Mutating a minibinder against a Lewinellaceae DUF4296 protein

Target, a DUF4296 domain-containing protein from Lewinellaceae: MHPKIFILILFGAVLTAGCGEKQEKLLIDEDKLVNILAEVHMAEGEMETVNMSDRDTLGKSLYQLIMTHYGVRREDFDQTMIILREDPDRLERVYEKVLDKLSKIQAQYPDKN

Starting binder, 80 residues: MTLQELIQEAREILDYIINEIPDDDVEEFEEAAEELLELLEEAAELAEEEDDRLAQYKVVKLHFMADSRFDYYEKKIENQ

The predicted pose of the binder on its target:
């Protein structure tokens, strides 16, 4: 009787290990998320040129403009970032795409802001 | 004017308003402020037409800074 129970436990452990490689589904499509993050970085770059006391107000306006442009809720963006922070390898791959996109955009604007 | 030229001109006028107009020269302030807002409106329209997201953020930032400066100027005049 023990061999059947032992086999079921081993089979369950194997299935769990296989499921461990499956990525959690994001609330925002990854390609869209890359575009959003690139624009968030550009907006944050502009915010660095204003007084610290004004950055929250300007930041809220710029973030809302980005979210509206891509048709996403701010809450879904925030939750997506929480999910990514729990998966560092995926976050790194996403950010490699974001940095590549920013590099191409910034080549069009070599001057200081 | 190109989009980059409009943004640069707007930056220069904002700097002029902040650093060069005497506090009591209301007419010069109003003339410069009107020109600045017209440039920012034109730049915003052109940035949208070109789908230039970075330029759009630069224009929104400059408009925000201009509005902040206008509020400061109005309060300064009222307190004198």
């Amino acid at each position: 009787m023990h061999p059947k129970i032992f086999i079921l436990i081993l089979f369950g452990a194997v299935l769990t290990a296989g499921c461990g490689e499956k990525q959690e589904k994001l609330l925002i499509d990854e390609d869209k998320l890359v575009n959003i993050l690139a624009e968030v970085h550009m907006a944050e770059g502009e915010m660095e040129t204003v007084n610290m006391s004004d950055r929250d107000t300007l930041g809220k306006s710029l973030y809302q403009l980005i979210m509206t442009h891509y048709g996403v809720r701010r809450e879904d963006f925030d939750q997506t970032m929480i999910i990514l922070r729990e998966d560092p390898d995926r976050l790194e791959r996403v950010y490699e795409k974001v940095l590549d996109k920013l590099s191409k955009i910034q080549a069009q604007y070599p001057d200081k802001n | 004017m190109t989009l980059q030229e409009l943004i640069q001109e707007a930056r220069e006028i904002l700097d002029y308003i902040i650093n060069e107009i005497p506090d009591d020269d209301v007419e010069e302030f109003e003339e410069a402020a009107e020109e600045l807002l017209e440039l920012l409106e034109e730049a915003a329209e052109l940035a949208e037409e070109e789908d230039d997201r970075l330029a759009q953020y630069k224009v929104v930032k400059l408009h925000f800074m201009a509005d902040s400066r206008f509020d400061y100027y109005e309060k300064k005049i009222e307190n004198q």

The site lay mostly on the target's helices. It combined acidic Glu39, Glu46 and Asp54 with a hydrophobic stretch including Met42, Val50, Leu58, Leu62 and Leu65, flanked by His69 and Tyr109. The binder met it chiefly through helix 3, where the mutations below lay unless noted. All structures and binding effects here are computed estimates that experiments would have to confirm. Each candidate was made from the best design so far, the incumbent.

The first candidate changed arginine 53 to leucine and lysine 61 to arginine. Benchmarked against the incumbent, it ranked lower for predicted binding. The binder's Arg53 had formed a salt bridge with target Glu39 and a hydrogen bond with His69, while its Lys61 had bridged to target Glu46. The variant could not be placed reliably. Leucine can make neither polar bond, but the two mutations could not be judged separately.

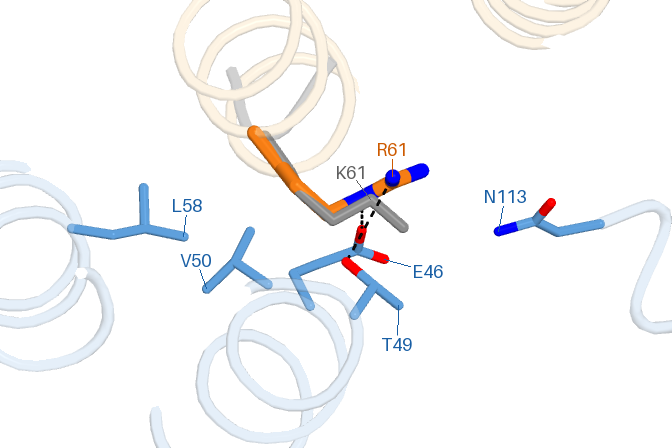
Lysine 61 to arginine near target Glu46, Thr49, Val50 and Leu58, with the old side chain gray, the new one orange and target residues blue. Here and below, any dashes link polar atoms that lie close in one sampled model; a bond that most other predictions lack is treated as absent in the text.

The effect of arginine 11 to valine, in helix 1, with alanine 55 to serine was predicted to be neutral. Position 11 lost its contact with target Asn113, and position 55 still only grazed target Tyr109. Both seemed peripheral, and neither mutation was kept.

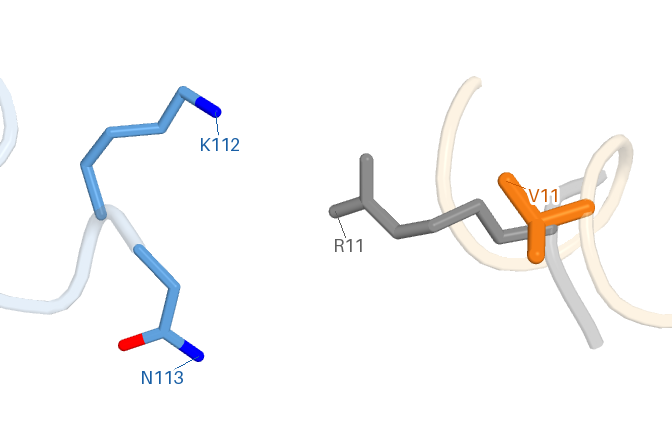
Arginine 11 to valine near target Lys112 and Asn113.

With aspartate 52 to glutamate, in a loop, and arginine 53 to glutamate, the binder was expected to hold the target more loosely. Its Asp52 had hydrogen-bonded to target Tyr109, and no dependable arrangement emerged for the variant. An acid facing target Glu39 was a plausible cause, though not isolated here.

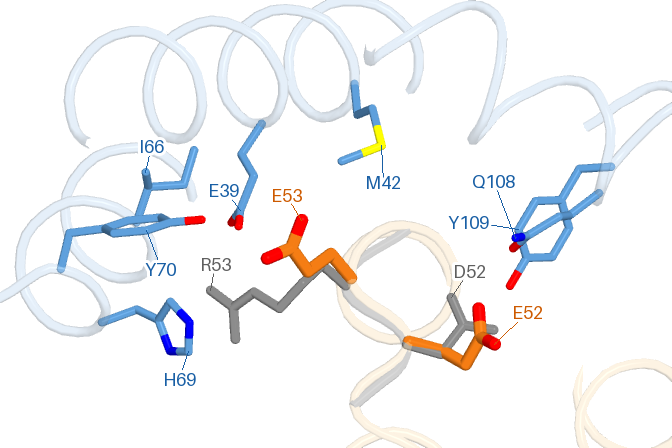
Aspartate 52 and arginine 53 to glutamate, overlaid on the earlier pose, near target Glu39, His69 and Tyr109.

Changing leucine 54 to tyrosine left the computed affinity about the same. The ring touched target Met42 and Tyr109, as leucine had, so the extra bulk fitted without finding new partners. The incumbent stayed.

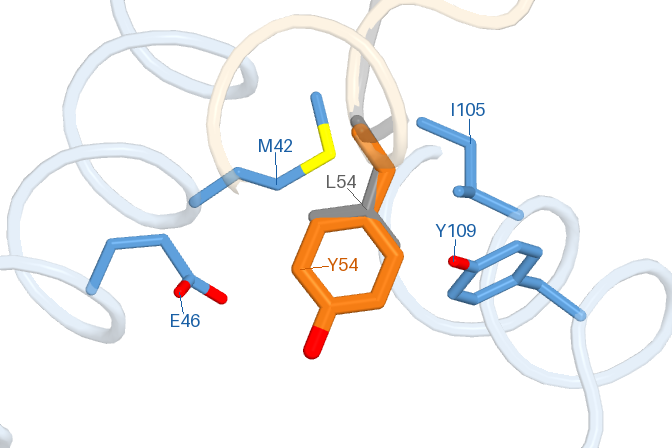
Leucine 54 to tyrosine near target Met42, Glu46 and Tyr109.

The lysine 58 to leucine variant ranked below the incumbent for predicted binding. The binder's Lys58 had made a salt bridge with target Glu46, which a hydrocarbon side chain cannot supply, and the complex became uncertain.

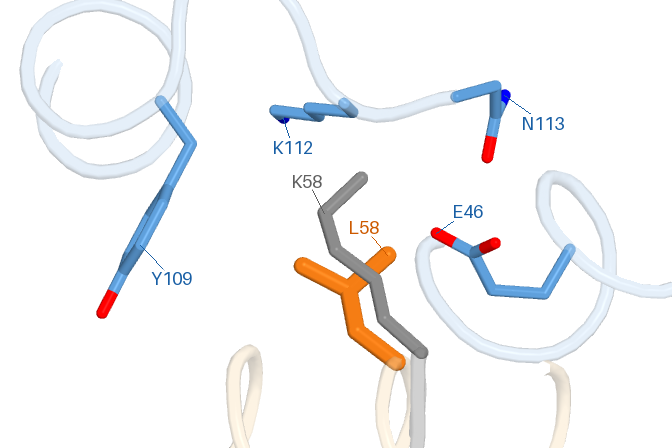
Lysine 58 to leucine near target Glu46 and Tyr109.

The modelled effect of lysine 58 to asparagine was a reduction in binding. This shorter, polar but uncharged residue also left the placement unresolved. Together, the two substitutions suggested that this incumbent relied on lysine's charge or reach toward target Glu46.

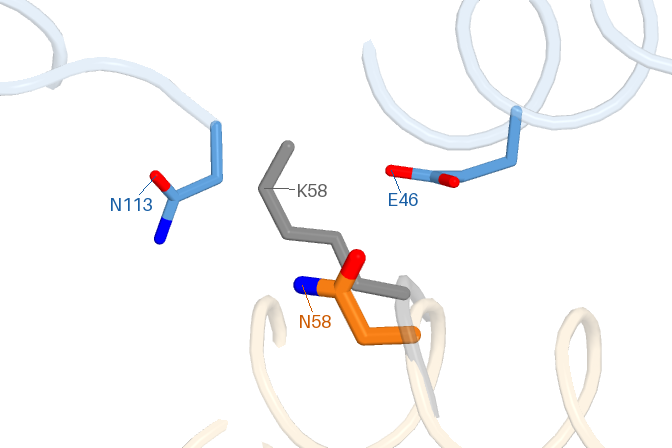
Lysine 58 to asparagine near target Glu46 and Asn113.

Arginine 53 to histidine gave a binder predicted to attach more loosely. Its position on the target was unclear. Histidine is shorter and mostly uncharged, so it probably could not replace arginine's bonds to target Glu39 and His69.

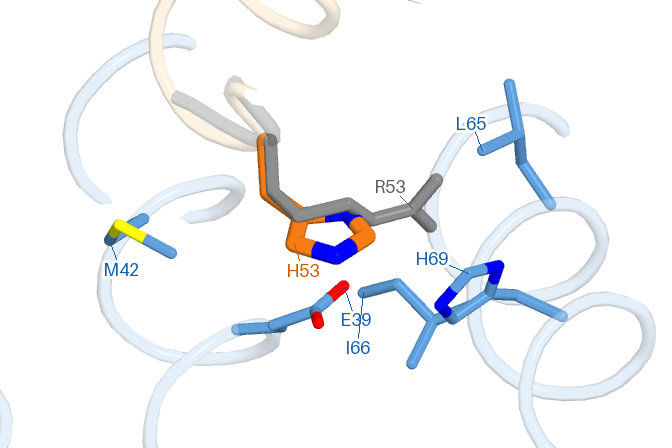
Arginine 53 to histidine, overlaid on the earlier pose, near target Glu39 and His69.

Pairing arginine 53 to glutamate with phenylalanine 64 to valine decreased the computed affinity. The binder's Phe64 had rested against target Asp54, Thr57 and Leu58. With no trustworthy complex and position 53 also changed, valine's own effect was unreadable.

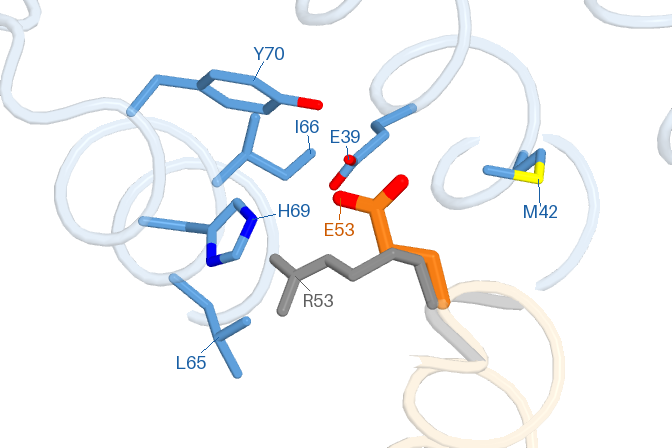
Arginine 53 to glutamate, overlaid on the earlier pose, near target Glu39, His69 and Tyr70.

Arginine 53 to glutamate alone ranked lower than the incumbent in predicted binding. Again the binder found no settled position. Charge reversal was thus enough to do harm, presumably by turning attraction to target Glu39 into repulsion.

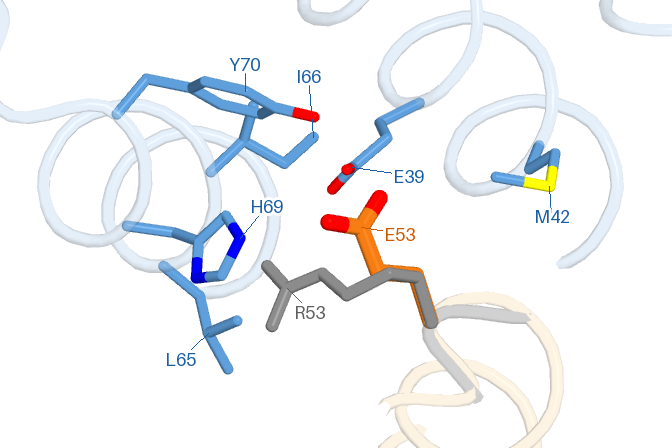
Arginine 53 to glutamate as a single mutation, overlaid on the earlier pose, near target Glu39 and His69.

For valine 60 to tryptophan, the expected effect was weaker binding. The binder's Val60 had made a compact hydrophobic contact with target Leu62. The variant's placement was doubtful, perhaps because the large ring crowded the facing helices.

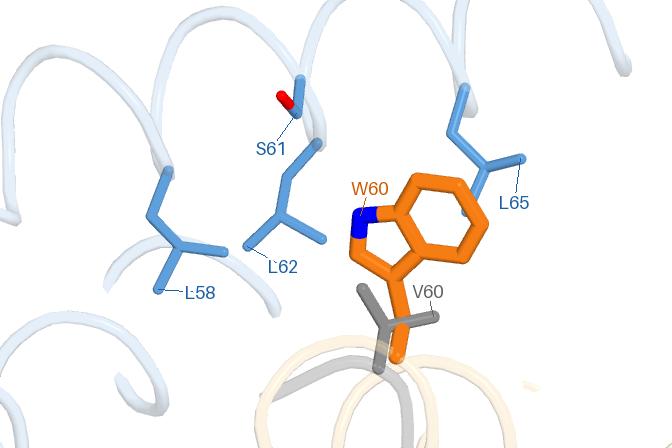
Valine 60 to tryptophan near target Leu58, Ser61, Leu62 and Leu65.

With phenylalanine 64 to threonine, the binder was predicted to hold the target far more tightly. Threonine kept the contacts with target Thr57 and Leu58 but left Asp54, which gained a hydrogen bond from binder Ser68. Binder Tyr57 also reached target Leu62, and binder Leu54 shifted from target Met42 to Glu46. Removing a bulky ring beside an acid may have let the helix settle better. This candidate became the incumbent.

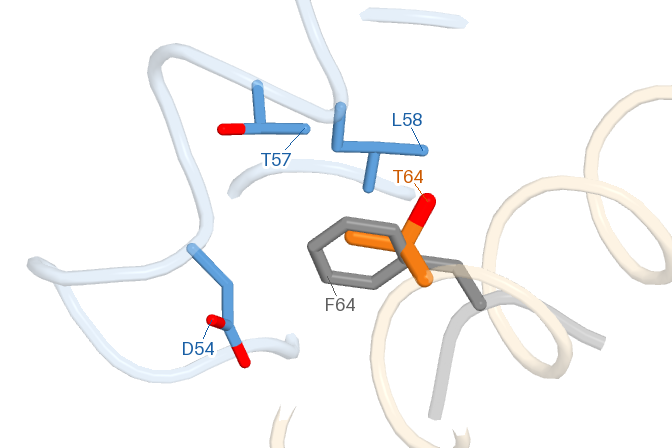
Phenylalanine 64 to threonine near target Asp54, Thr57 and Leu58.

Changing leucine 54 to tyrosine together with tyrosine 57 to isoleucine increased the computed affinity. The binder's new Tyr54 touched target Met42 and Tyr109 and hydrogen-bonded to Glu46. Its Ile57 lay against target Met42, Glu46 and Leu62, giving up the old tyrosine's hydrogen bond to Glu39 and contacts with Ala43, Leu65 and Ile66. Binder Lys58 lost its salt bridge to target Glu46. Tyr54 had been neutral in the starting binder, so the gain could have come from isoleucine, the pairing or the new background. Both mutations were carried forward.

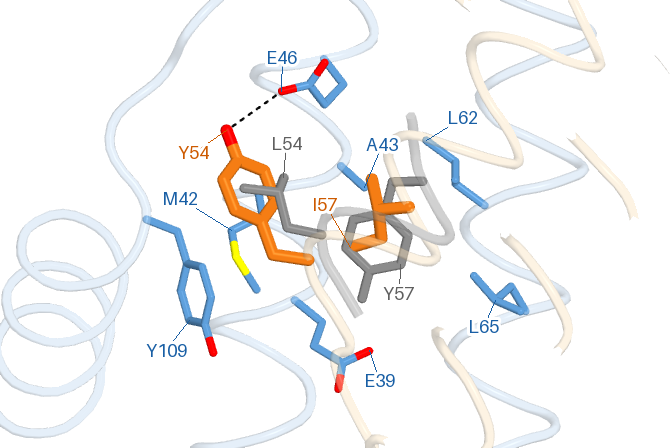
Leucine 54 to tyrosine and tyrosine 57 to isoleucine near target Met42, Glu46, Leu62 and Tyr109.

Measured against this incumbent, lysine 61 to threonine ranked far lower for predicted binding. The binder's Lys61 had run its chain along target Val50 and Leu58, with a salt bridge to Glu46 and a hydrogen bond to Thr49. Threonine probably lacked both the reach and the charge, and no reliable complex was found.

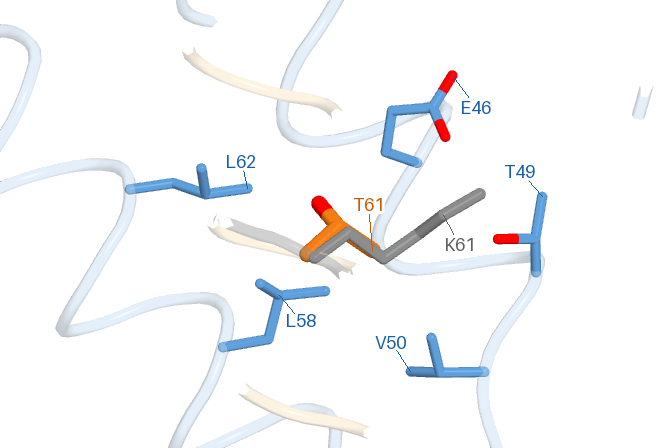
Lysine 61 to threonine, overlaid on the earlier pose, near target Glu46, Thr49, Val50 and Leu58.

The predicted effect of lysine 58 to glutamine with threonine 64 to isoleucine was a reduction in binding. Position 58 went from brushing target Glu46 to having no lasting partner, and binder Tyr54 lost its packing against that glutamate. Isoleucine kept threonine's contacts with target Thr57 and Leu58. These modest shifts did not single out either mutation.

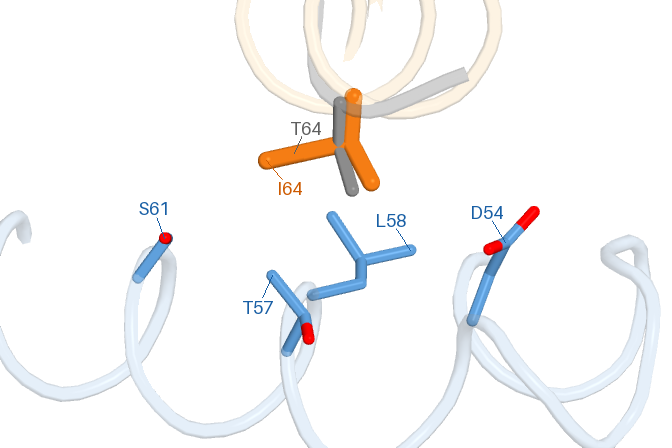
Threonine 64 to isoleucine near target Asp54, Thr57, Leu58 and Ser61.

Tyrosine 54 to histidine with threonine 64 to tyrosine was modelled as binding far more loosely. Binder His54 touched target Met42 and Ile105 but lost Glu46 and Tyr109. Binder Tyr64 hydrogen-bonded to target Asp54, while the bond from binder Ser68 disappeared. Either the lost glutamate bond or the return of a ring at 64 could have been responsible.

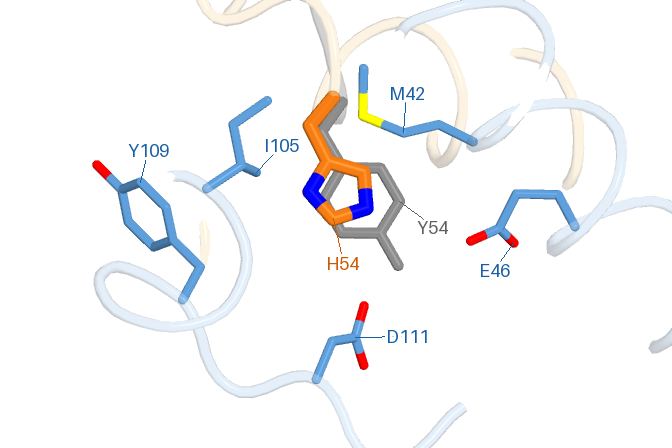
Tyrosine 54 to histidine near target Met42, Glu46, Ile105 and Tyr109.

Combining arginine 53 to tyrosine with threonine 64 to methionine sharply decreased the expected affinity. The variant had no well-defined position. Losing the charge opposite target Glu39 fitted earlier results, although the longer side chain at 64 may have contributed.

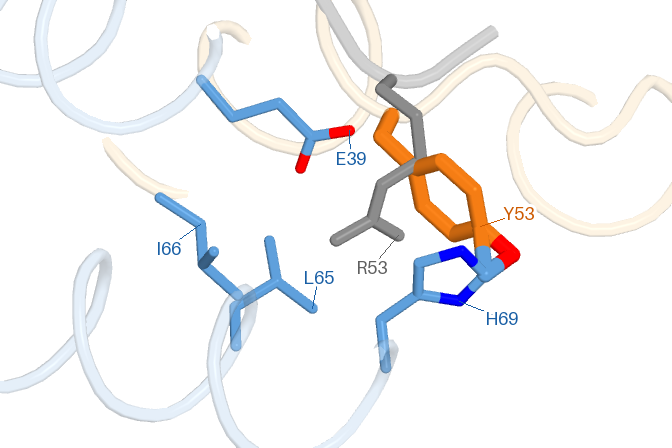
Arginine 53 to tyrosine near target Glu39, Leu65, Ile66 and His69.

The arginine 53 to lysine variant ranked far below the incumbent for predicted binding. Lysine still touched target Glu39 and His69 but made neither the salt bridge nor the hydrogen bond. Positive charge alone was apparently insufficient, and arginine's longer, branched head seemed needed to engage both partners.

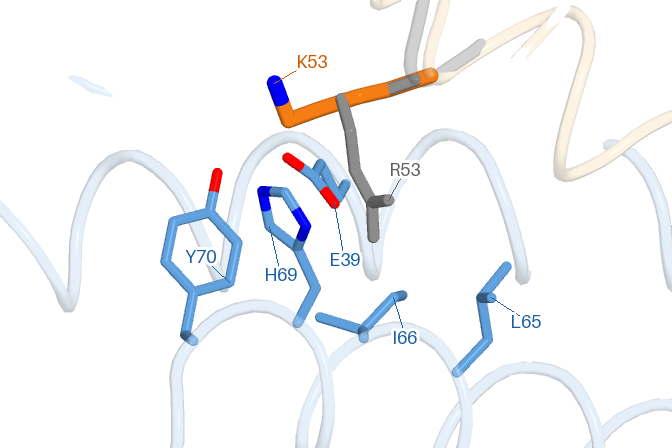
Arginine 53 to lysine near target Glu39 and His69.

The computed effect of valine 60 to threonine was weaker binding. Contact with target Leu62 persisted, so no lost partner explained it. Threonine has nearly valine's shape, which suggested a cost for placing a hydroxyl against a hydrophobic surface.

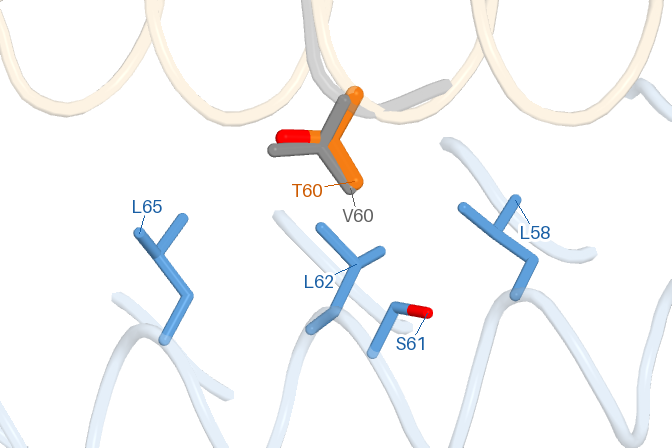
Valine 60 to threonine near target Leu58, Ser61, Leu62 and Leu65.

With serine 68 to lysine, the binder was predicted to bind much like the incumbent. Lysine replaced the hydrogen bond to target Asp54 with a salt bridge and touched target Thr57. Binder Val60 and Thr64 gained contacts with target Ser61, but binder Lys61 and Met65 lost target Val50. The gains and losses may have cancelled, and serine stayed.

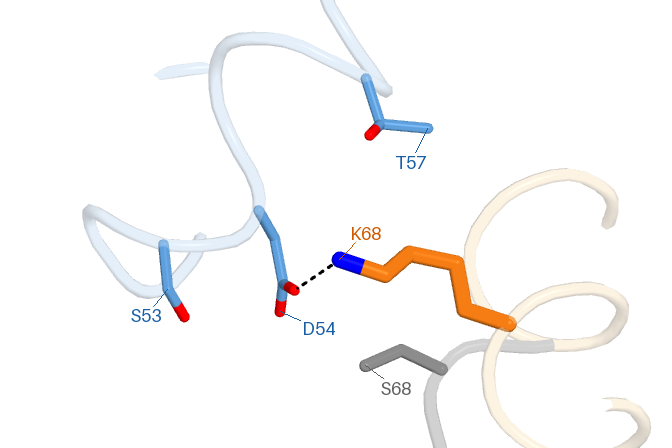
Serine 68 to lysine near target Ser53, Asp54 and Thr57.

The best design overall carried phenylalanine 64 to threonine, leucine 54 to tyrosine and tyrosine 57 to isoleucine. Its predicted binding was far better than the starting binder's, and its interface was modelled with confidence.

Final binder: MTLQELIQEAREILDYIINEIPDDDVEEFEEAAEELLELLEEAAELAEEEDDRYAQIKVVKLHTMADSRFDYYEKKIENQ

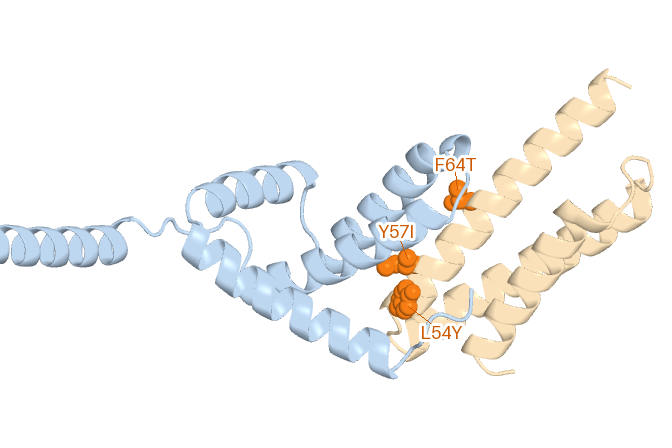
The final complex, with the target pale blue, the binder pale orange and side chains that differ from the start as orange spheres.

The predictions favored two long, basic anchors on the binder: Arg53 against target Glu39 and His69, and Lys61 against target Glu46 and Thr49. Between them, they favored a compact hydrophobic Val60 against target Leu62, and the pair Tyr54 and Ile57 over target Met42 and Glu46. Small, polar Thr64 suited target Thr57 and Leu58, with either serine or lysine at binder position 68 meeting target Asp54. They disfavored every replacement tried for binder Arg53, even lysine, along with shortening Lys61, putting bulk or polarity at 60, and placing an aromatic ring at 64. The binder's Lys58 was best left alone, particularly while it bridged to target Glu46.